# Designing a nanobody against a DUF3127 protein

The target is a DUF3127 domain-containing protein from Flavobacteriales, possibly shown here as a single domain.

Target sequence: MKNLEATGTIVRVLETEVRGENQFKTRKVHLKTEEEYPQTIELQFTQGNVTLLDGKKEGDKVKITYNLKGKEYTKDGNPLVFNTLQGWKIEKLA

Starting nanobody: QVQLQESGGGLVQAGGSLRLSCAASGSISDDDVLGWYRQAPGKQRELVAVILDSSTKYADSVKGRFTISRDNAKNTVYLQMDSLRPEDTAVYYCNAFGDGGGGVDYWGQGTQVTVSS

Backbone model:
Amino acid sequence: MKNLEATGTIVRVLETEVRGENQFKTRKVHLKTEEEYPQTIELQFTQGNVTLLDGKKEGDKVKITYNLKGKEYTKDGNPLVFNTLQGWKIEKLA
Amino acid sequence: QVQLQESGGGLVQAGGSLRLSCAASGSISDDDVLGWYRQAPGKQRELVAVILDSSTKYADSVKGRFTISRDNAKNTVYLQMDSLRPEDTAVYYCNAFGDGGGGVDYWGQGTQVTVSS
């Protein structure tokens, strides 16, 4: 999967969630993209990467590097596909 | 060794609301898809709603009326059913199934929802 970048303004940083017996950590951020028709997208940071969002807040201009992740499940002959934007780098822009 | 227990079914008038709950016991993987299916008398069981993390999918017949949600701390999935119609009458089943590596399906016993006109 090729690494992708999104540039925009943080709308909100969600709280860290912890799930399962292994205490898997996730943290989501909502980013309003810089385009003619801005989009609000959700990116997810996992495990140790959740700390990359420390100190980030609404109004910050950032560039987030992410992977496009997909999971496919087939149930009773019906395909289900779930897409996630998994961030692994975030840079505050000057 | 997962057991699923539905609750919240019942009789309600058309236009009303119900909230179904499904408590999971045992080990649920972080990558398990949780969901609700329903089966009306004489019909095939059909998908109602599924959730993986915060990503959701709904059958066209329930979009805008039903909302699936998950409480990871309680290992519980919910189905909020609003604007109920008589055709929503069915047994509703909770389901959990695993990541595509040969996932095992787990089903609850079902809870009856009856919508009177």
């Amino acid at each position: 999967m090729k690494n992708l970048e999104a540039t925009g303004t943080i709308v909100r940083v969600l709280e860290t969630e912890v799930r399962g017996e292994n205490q898997f950590k996730t943290r989501k951020v909502h980013l309003k993209t810089e385009e003619e028709y801005p989009q609000t997208i959700e990116l997810q940071f996992t495990q140790g990467n959740v700390t990359l969002l420390d100190g980030k807040k609404e109004g910050d201009k950032v560039k987030i590097t992410y992977n496009l992740k997909g999971k496919e499940y087939t149930k009773d002959g019906n395909p289900l596909v779930f897409n996630t934007l998994q961030g692994w780098k975030i840079e505050k822009l000057a | 060794q997962v057991q699923l227990q539905e609750s919240g079914g019942g009789l309600v008038q058309a236009g009303g609301s119900l909230r179904l709950s499904c408590a999971a016991s045992g080990s649920i993987s972080d990558d398990d898809v949780l969901g609700w299916y329903r089966q009306a008398p004489g019909k095939q069981r059909e998908l109602v709603a599924v959730i993986l993390d915060s990503s959701t999918k709904y059958a066209d017949s329930v979009k805008g009326r039903f909302t699936i949600s998950r409480d990871n701390a309680k290992n519980t999935v919910y189905l909020q059913m609003d604007s109920l119609r008589p055709e929503d009458t069915a047994v509703y089943y909770c389901n959990a199934f695993g990541d595509g590596g040969g996932g095992v399906d787990y089903w609850g016993q079902g809870t009856q929802v009856t919508v009177s006109s």

The site lies mostly on strands, where the target's aromatic F24, Y73 and F82 sit among the basic R19, K28 and K71. An adjoining loop carries K75 and D76. Numbering is sequential along each chain rather than following an antibody scheme.

All structures and outcomes here are computed predictions, untested by experiment. Each variant is built on and compared with the incumbent, the best design so far. Mutations are always in the binder.

## F97Y and D99E

Problem: What happens when CDR3 gains a hydroxyl and a longer acid?

Solution: The variant ranks lower. In the incumbent, F97 lies against the target's Y73, K75 and L80, while D99 forms a salt bridge with K71 and touches Y73. The variant cannot be placed reliably, so the cause is unclear.

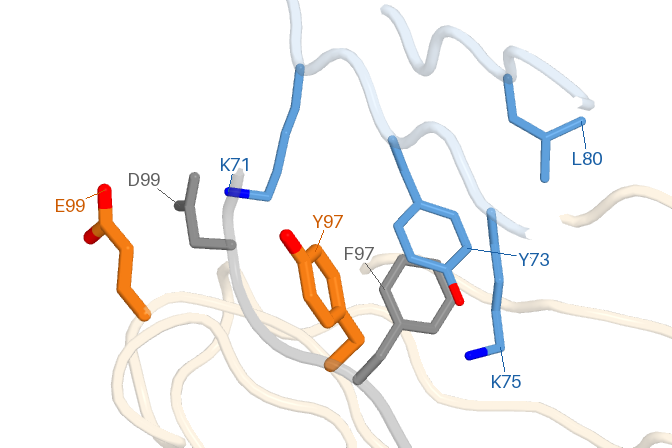
F97Y and D99E near the target's K71, Y73, K75 and L80, with old side chains gray, new ones orange and target residues blue. In every panel, a dashed line is a polar contact in that particular model; the discussion ignores those that don't recur across predictions.

## S55Q and F97Y

Problem: How does the same tyrosine fare alongside a glutamine in CDR2?

Solution: The ranking hardly moves, and the incumbent stays. Q55 keeps serine's contact with the target's F82 and adds a hydrogen bond to the N83 backbone. Y97 retains only Y73, and the binder's D31 loses its salt bridge to K71, so gains and losses may cancel.

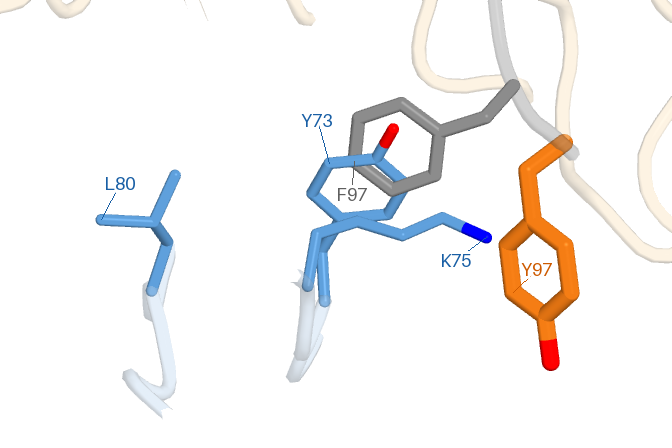
F97Y with the target's Y73, K75 and L80.

## S55Q and D99E

Problem: What if that glutamine accompanies the longer CDR3 acid?

Solution: The calculation has no real preference, so neither mutation is kept. Q55 again reaches the target's N83 backbone, but E99 only grazes K71, giving up aspartate's salt bridge and Y73 contact.

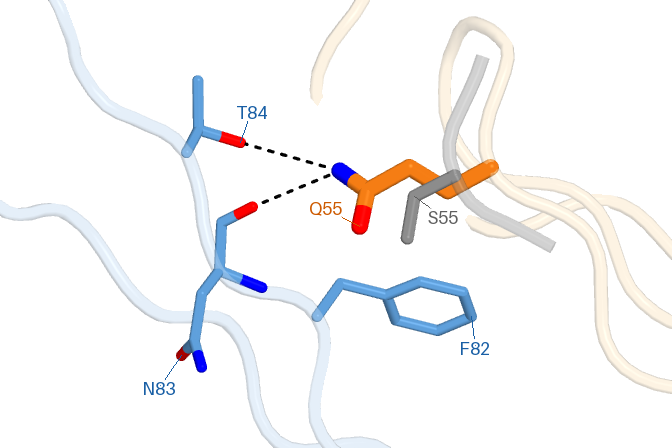
S55Q with the target's F82, N83 and T84.

## L52F and S55Q

Problem: What does pairing the glutamine with an aromatic ring in CDR2 do?

Solution: This variant is a better predicted binder and becomes the incumbent. F52 keeps leucine's contacts with the target's K71 and F82 but leaves Y73, which gains a hydrogen bond from the binder's framework Y37. Q55 bonds to both T84 and the N83 backbone. The flat ring may suit F82 and lysine's hydrocarbon stem, though neither mutation is tested alone.

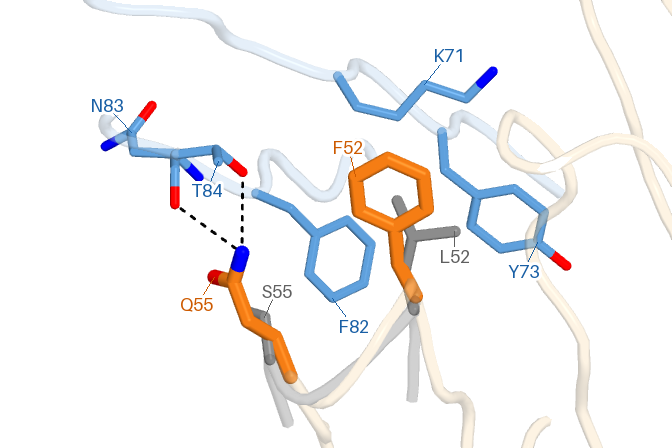
L52F and S55Q with the target's K71, Y73, F82, N83 and T84.

## Q55Y and D99S

Problem: How do a CDR2 tyrosine and a CDR3 serine compare?

Solution: The variant ranks far lower, with no dependable binding mode. D99 only brushes the target's K71 in this incumbent, whereas Q55 bonds to N83 and T84. Replacing the flexible amide with a ring is therefore the likelier cause, though unproven.

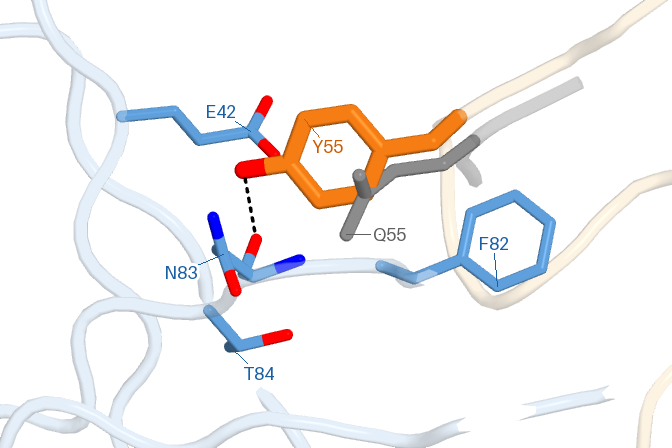
Q55Y with the target's E42, F82, N83 and T84.

## D30Q and F52V

Problem: What follows from a neutral amide in CDR1 and a smaller hydrophobe in CDR2?

Solution: The pair is disfavored by the calculation. D30 rests on the target's F24, and F52 on K71 and F82. Valine may be too short to replace the ring, but the variant's placement is too uncertain to tell.

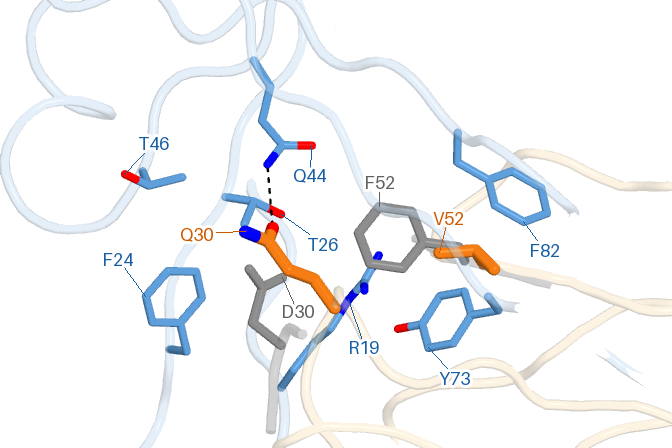
D30Q and F52V near target residues including R19, F24, Y73 and F82.

## D30L and F97Y

Problem: What about leucine in CDR1 with tyrosine in CDR3?

Solution: The variant ranks about level and is set aside. Position 30 trades the target's F24 for R19, while Y97 touches Y73 just as F97 does. Position 30 apparently need not be charged here.

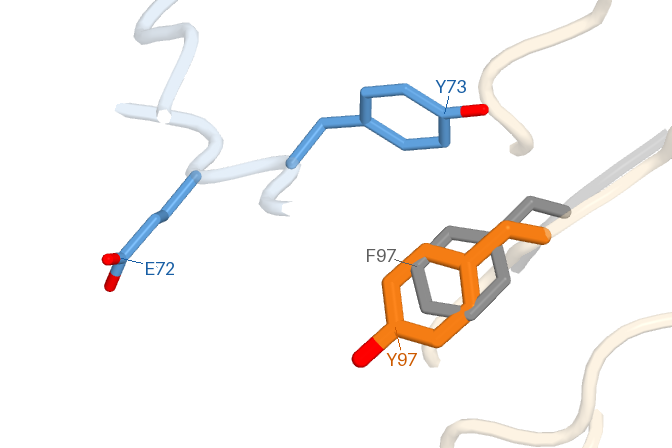
F97Y with the target's E72 and Y73.

## F52N and F97Y

Problem: How does that tyrosine do with a small polar residue in CDR2?

Solution: The variant is expected to be a weaker binder. N52 holds the target's F82 but loses K71, although Y97 now reaches K71 as well as Y73. The binder's D31 and V33 also lose contacts with K71. Since Y97 is tolerated in the preceding variant, suspicion falls on removing the ring at 52.

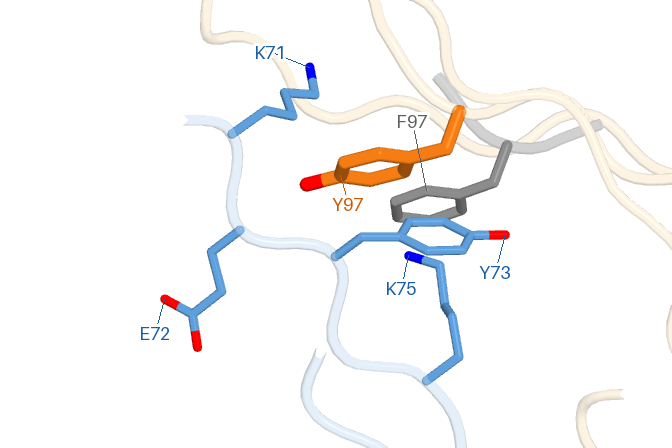
F97Y with the target's K71, E72, Y73 and K75.

## D32T and F97Y

Problem: What if the tyrosine comes with a threonine in CDR1?

Solution: The calculation favors this variant, and both mutations carry forward. Y97 adds the target's K75 to its Y73 contact, and the binder's L47 and K57 gain contacts with N78 and the V81 backbone. Neither residue at 32 touches the target steadily, so any contribution from threonine is probably indirect.

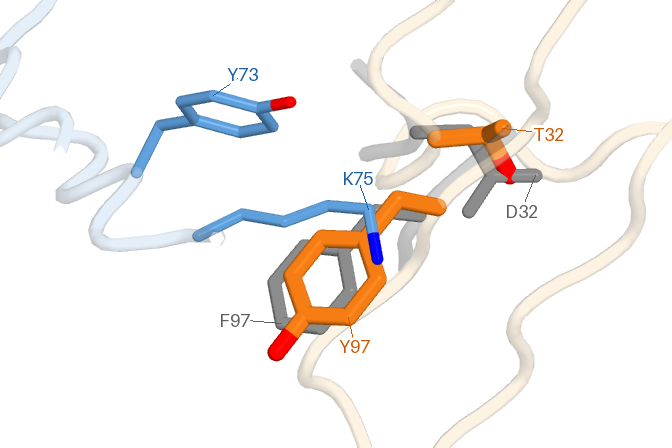
F97Y and D32T with the target's Y73 and K75.

## D53S and Y97N

Problem: What do smaller, neutral side chains in CDR2 and CDR3 bring?

Solution: The result is a poorer predicted binder. D53 forms salt bridges with the target's R19 and K28 and a hydrogen bond with Q44, despite the nearby acid E17. Serine manages only hydrogen bonds to K28 and Q44. N97 keeps Y73 but drops K75. Either the lost charge or the lost ring could be responsible.

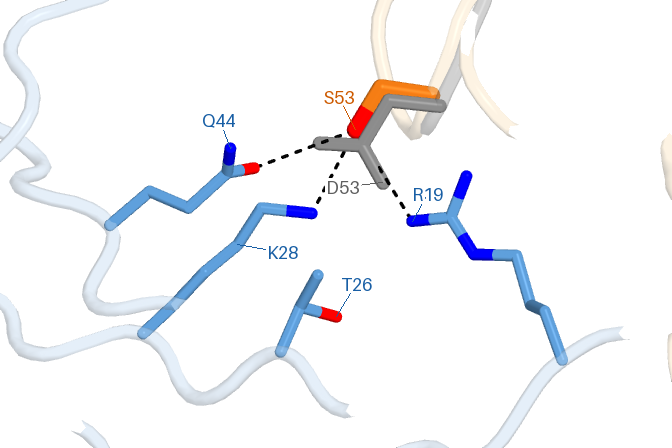
D53S with the target's R19, T26, K28 and Q44.

## F52Y and D99H

Problem: How are a hydroxyl in CDR2 and a histidine in CDR3 received?

Solution: The ranking is essentially unchanged, and the incumbent remains. Y52 meets the target's K71 and F82 as phenylalanine does. H99 gives up the K71 salt bridge and finds no lasting partner, suggesting that this bridge is dispensable.

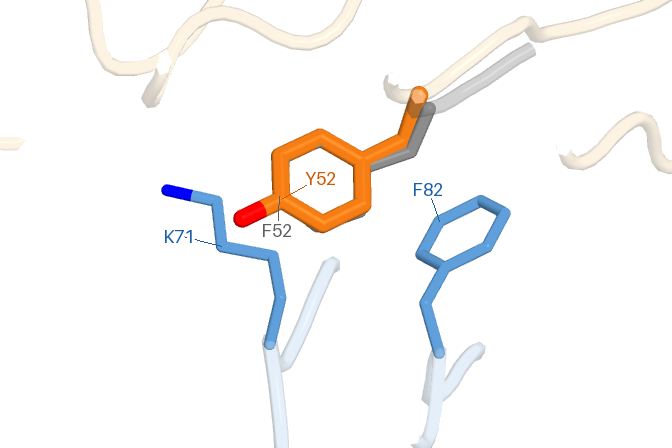
F52Y with the target's K71 and F82.

## D30V and S54W

Problem: What is the effect of valine in CDR1 and tryptophan in CDR2?

Solution: The variant ranks lower. V30 touches the target's R19 and F24 but lacks D30's backbone hydrogen bond to R19. Where S54 skims K28 and E42, W54 presses against E17 and hydrogen bonds to it. The binder's L47 and K57 lose their links to N78 and V81, hinting that added bulk shifts the fit.

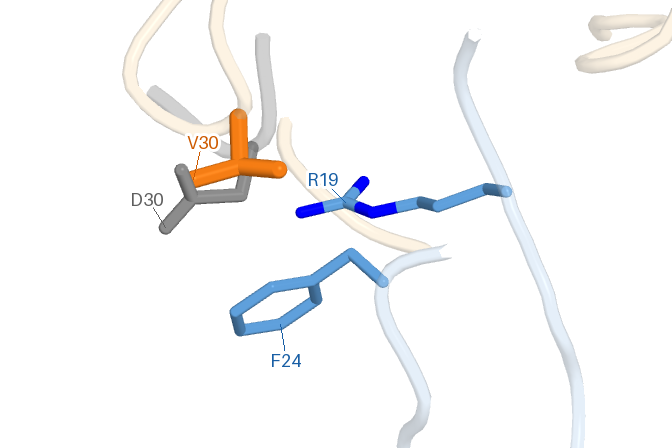
D30V with the target's R19 and F24.

## D30Y and D31T

Problem: What happens when two neighboring CDR1 acids are replaced?

Solution: The variant is expected to be a weaker binder. Y30 stays on the target's F24 but loses the backbone bond to R19. T31 keeps its backbone bond to K71 but cannot form the salt bridge. These losses may both matter, as may Y97's departure from K75.

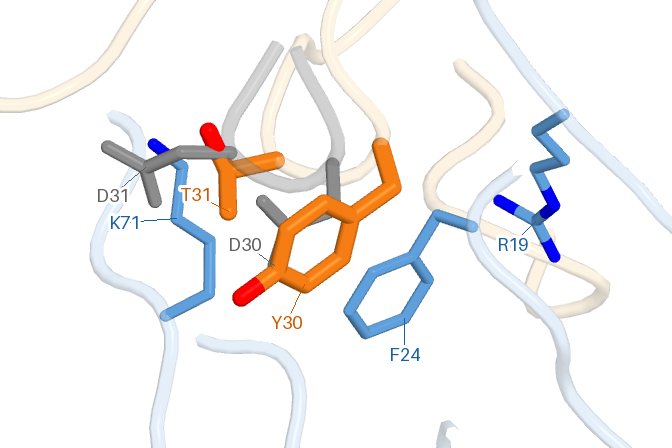
D30Y and D31T with the target's R19, F24 and K71.

## V33I and Q55W

Problem: How do larger hydrophobes in CDR1 and CDR2 fare?

Solution: The calculation strongly disfavors them and settles on no convincing complex. V33 normally sits against the target's Y73, and Q55 bonds to N83 and T84. Both variants with a ring at 55 fall sharply, suggesting a poor fit there, although isoleucine could also crowd Y73.

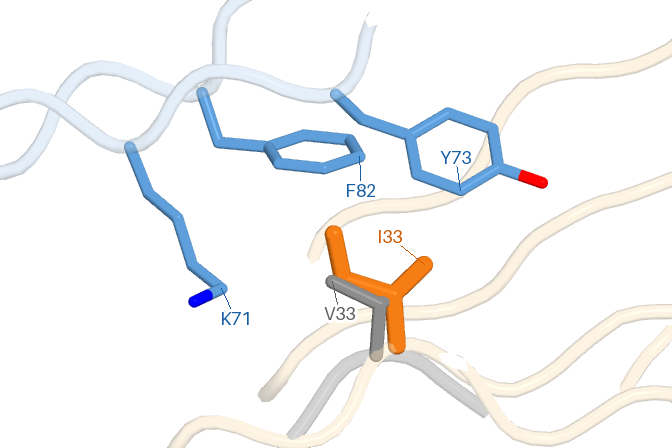
V33I with the target's K71, Y73 and F82.

## D99E and G101R

Problem: What do a longer acid and an arginine do in CDR3?

Solution: The variant ranks higher and replaces the incumbent. E99 exchanges the salt bridge to the target's K71 for a hydrogen bond to the T74 backbone. Like glycine, R101 has no steady partner. Earlier D99E variants bring no gain, so the benefit may depend on arginine or on the other accumulated mutations.

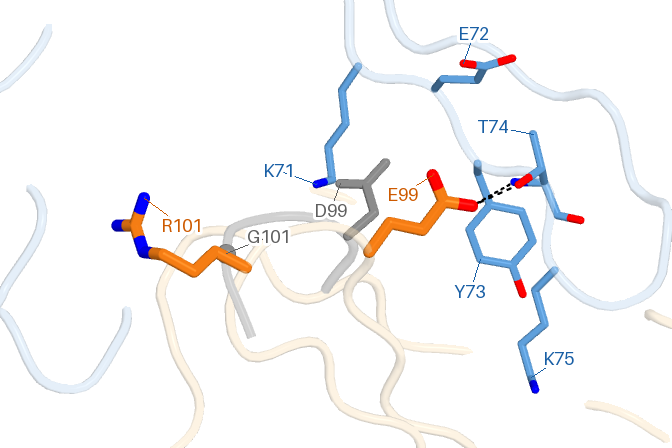
D99E and G101R with the target's K71, E72, Y73, T74 and K75.

## G98S and G103A

Problem: What comes of giving two CDR3 glycines small side chains?

Solution: This is a better predicted binder, and both mutations are kept. Neither position touches the target consistently, before or after, so contacts do not explain the gain. Replacing glycine may limit the loop's flexibility.

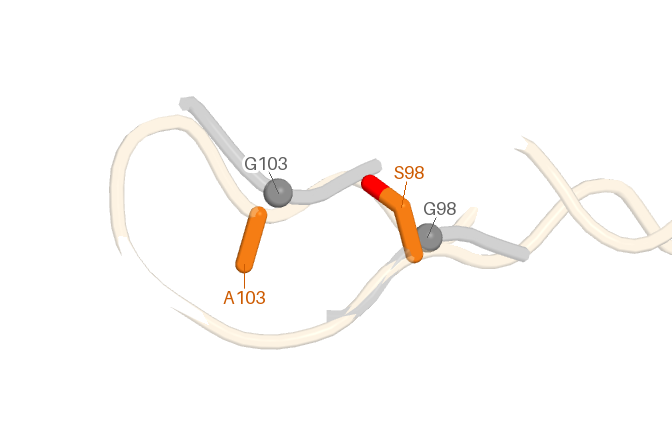
G98S and G103A, with no target residue close enough to draw.

## The best design

The last variant is the overall best, carrying D32T, L52F, S55Q, F97Y, G98S, D99E, G101R and G103A. It ranks far higher than the start, with moderate confidence in its predicted interface.

Final sequence: QVQLQESGGGLVQAGGSLRLSCAASGSISDDTVLGWYRQAPGKQRELVAVIFDSQTKYADSVKGRFTISRDNAKNTVYLQMDSLRPEDTAVYYCNAYSEGRGAVDYWGQGTQVTVSS

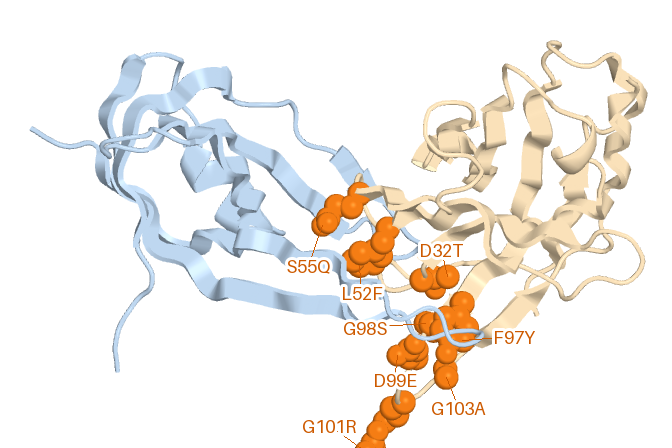
The final complex, with the target pale blue, the binder pale orange and changed side chains as orange spheres.

## What this target wants

The predictions favor an aromatic ring at binder position 52 against the target's K71 and F82, and another at 97 against Y73 and K75. Glutamine at 55 supplies hydrogen bonds to N83 and T84, while V33 lies among K71, Y73 and F82.

Around this core, the favored design answers basic target residues with acids: D31 for K71, D53 for R19 and K28, and D105 for K75. It also has fewer CDR3 glycines.

The calculations argue against rings at 55, small residues at 52, tryptophan at 54 and removing the acids at 31 or 53. Because mutations come in pairs, these preferences remain inferences.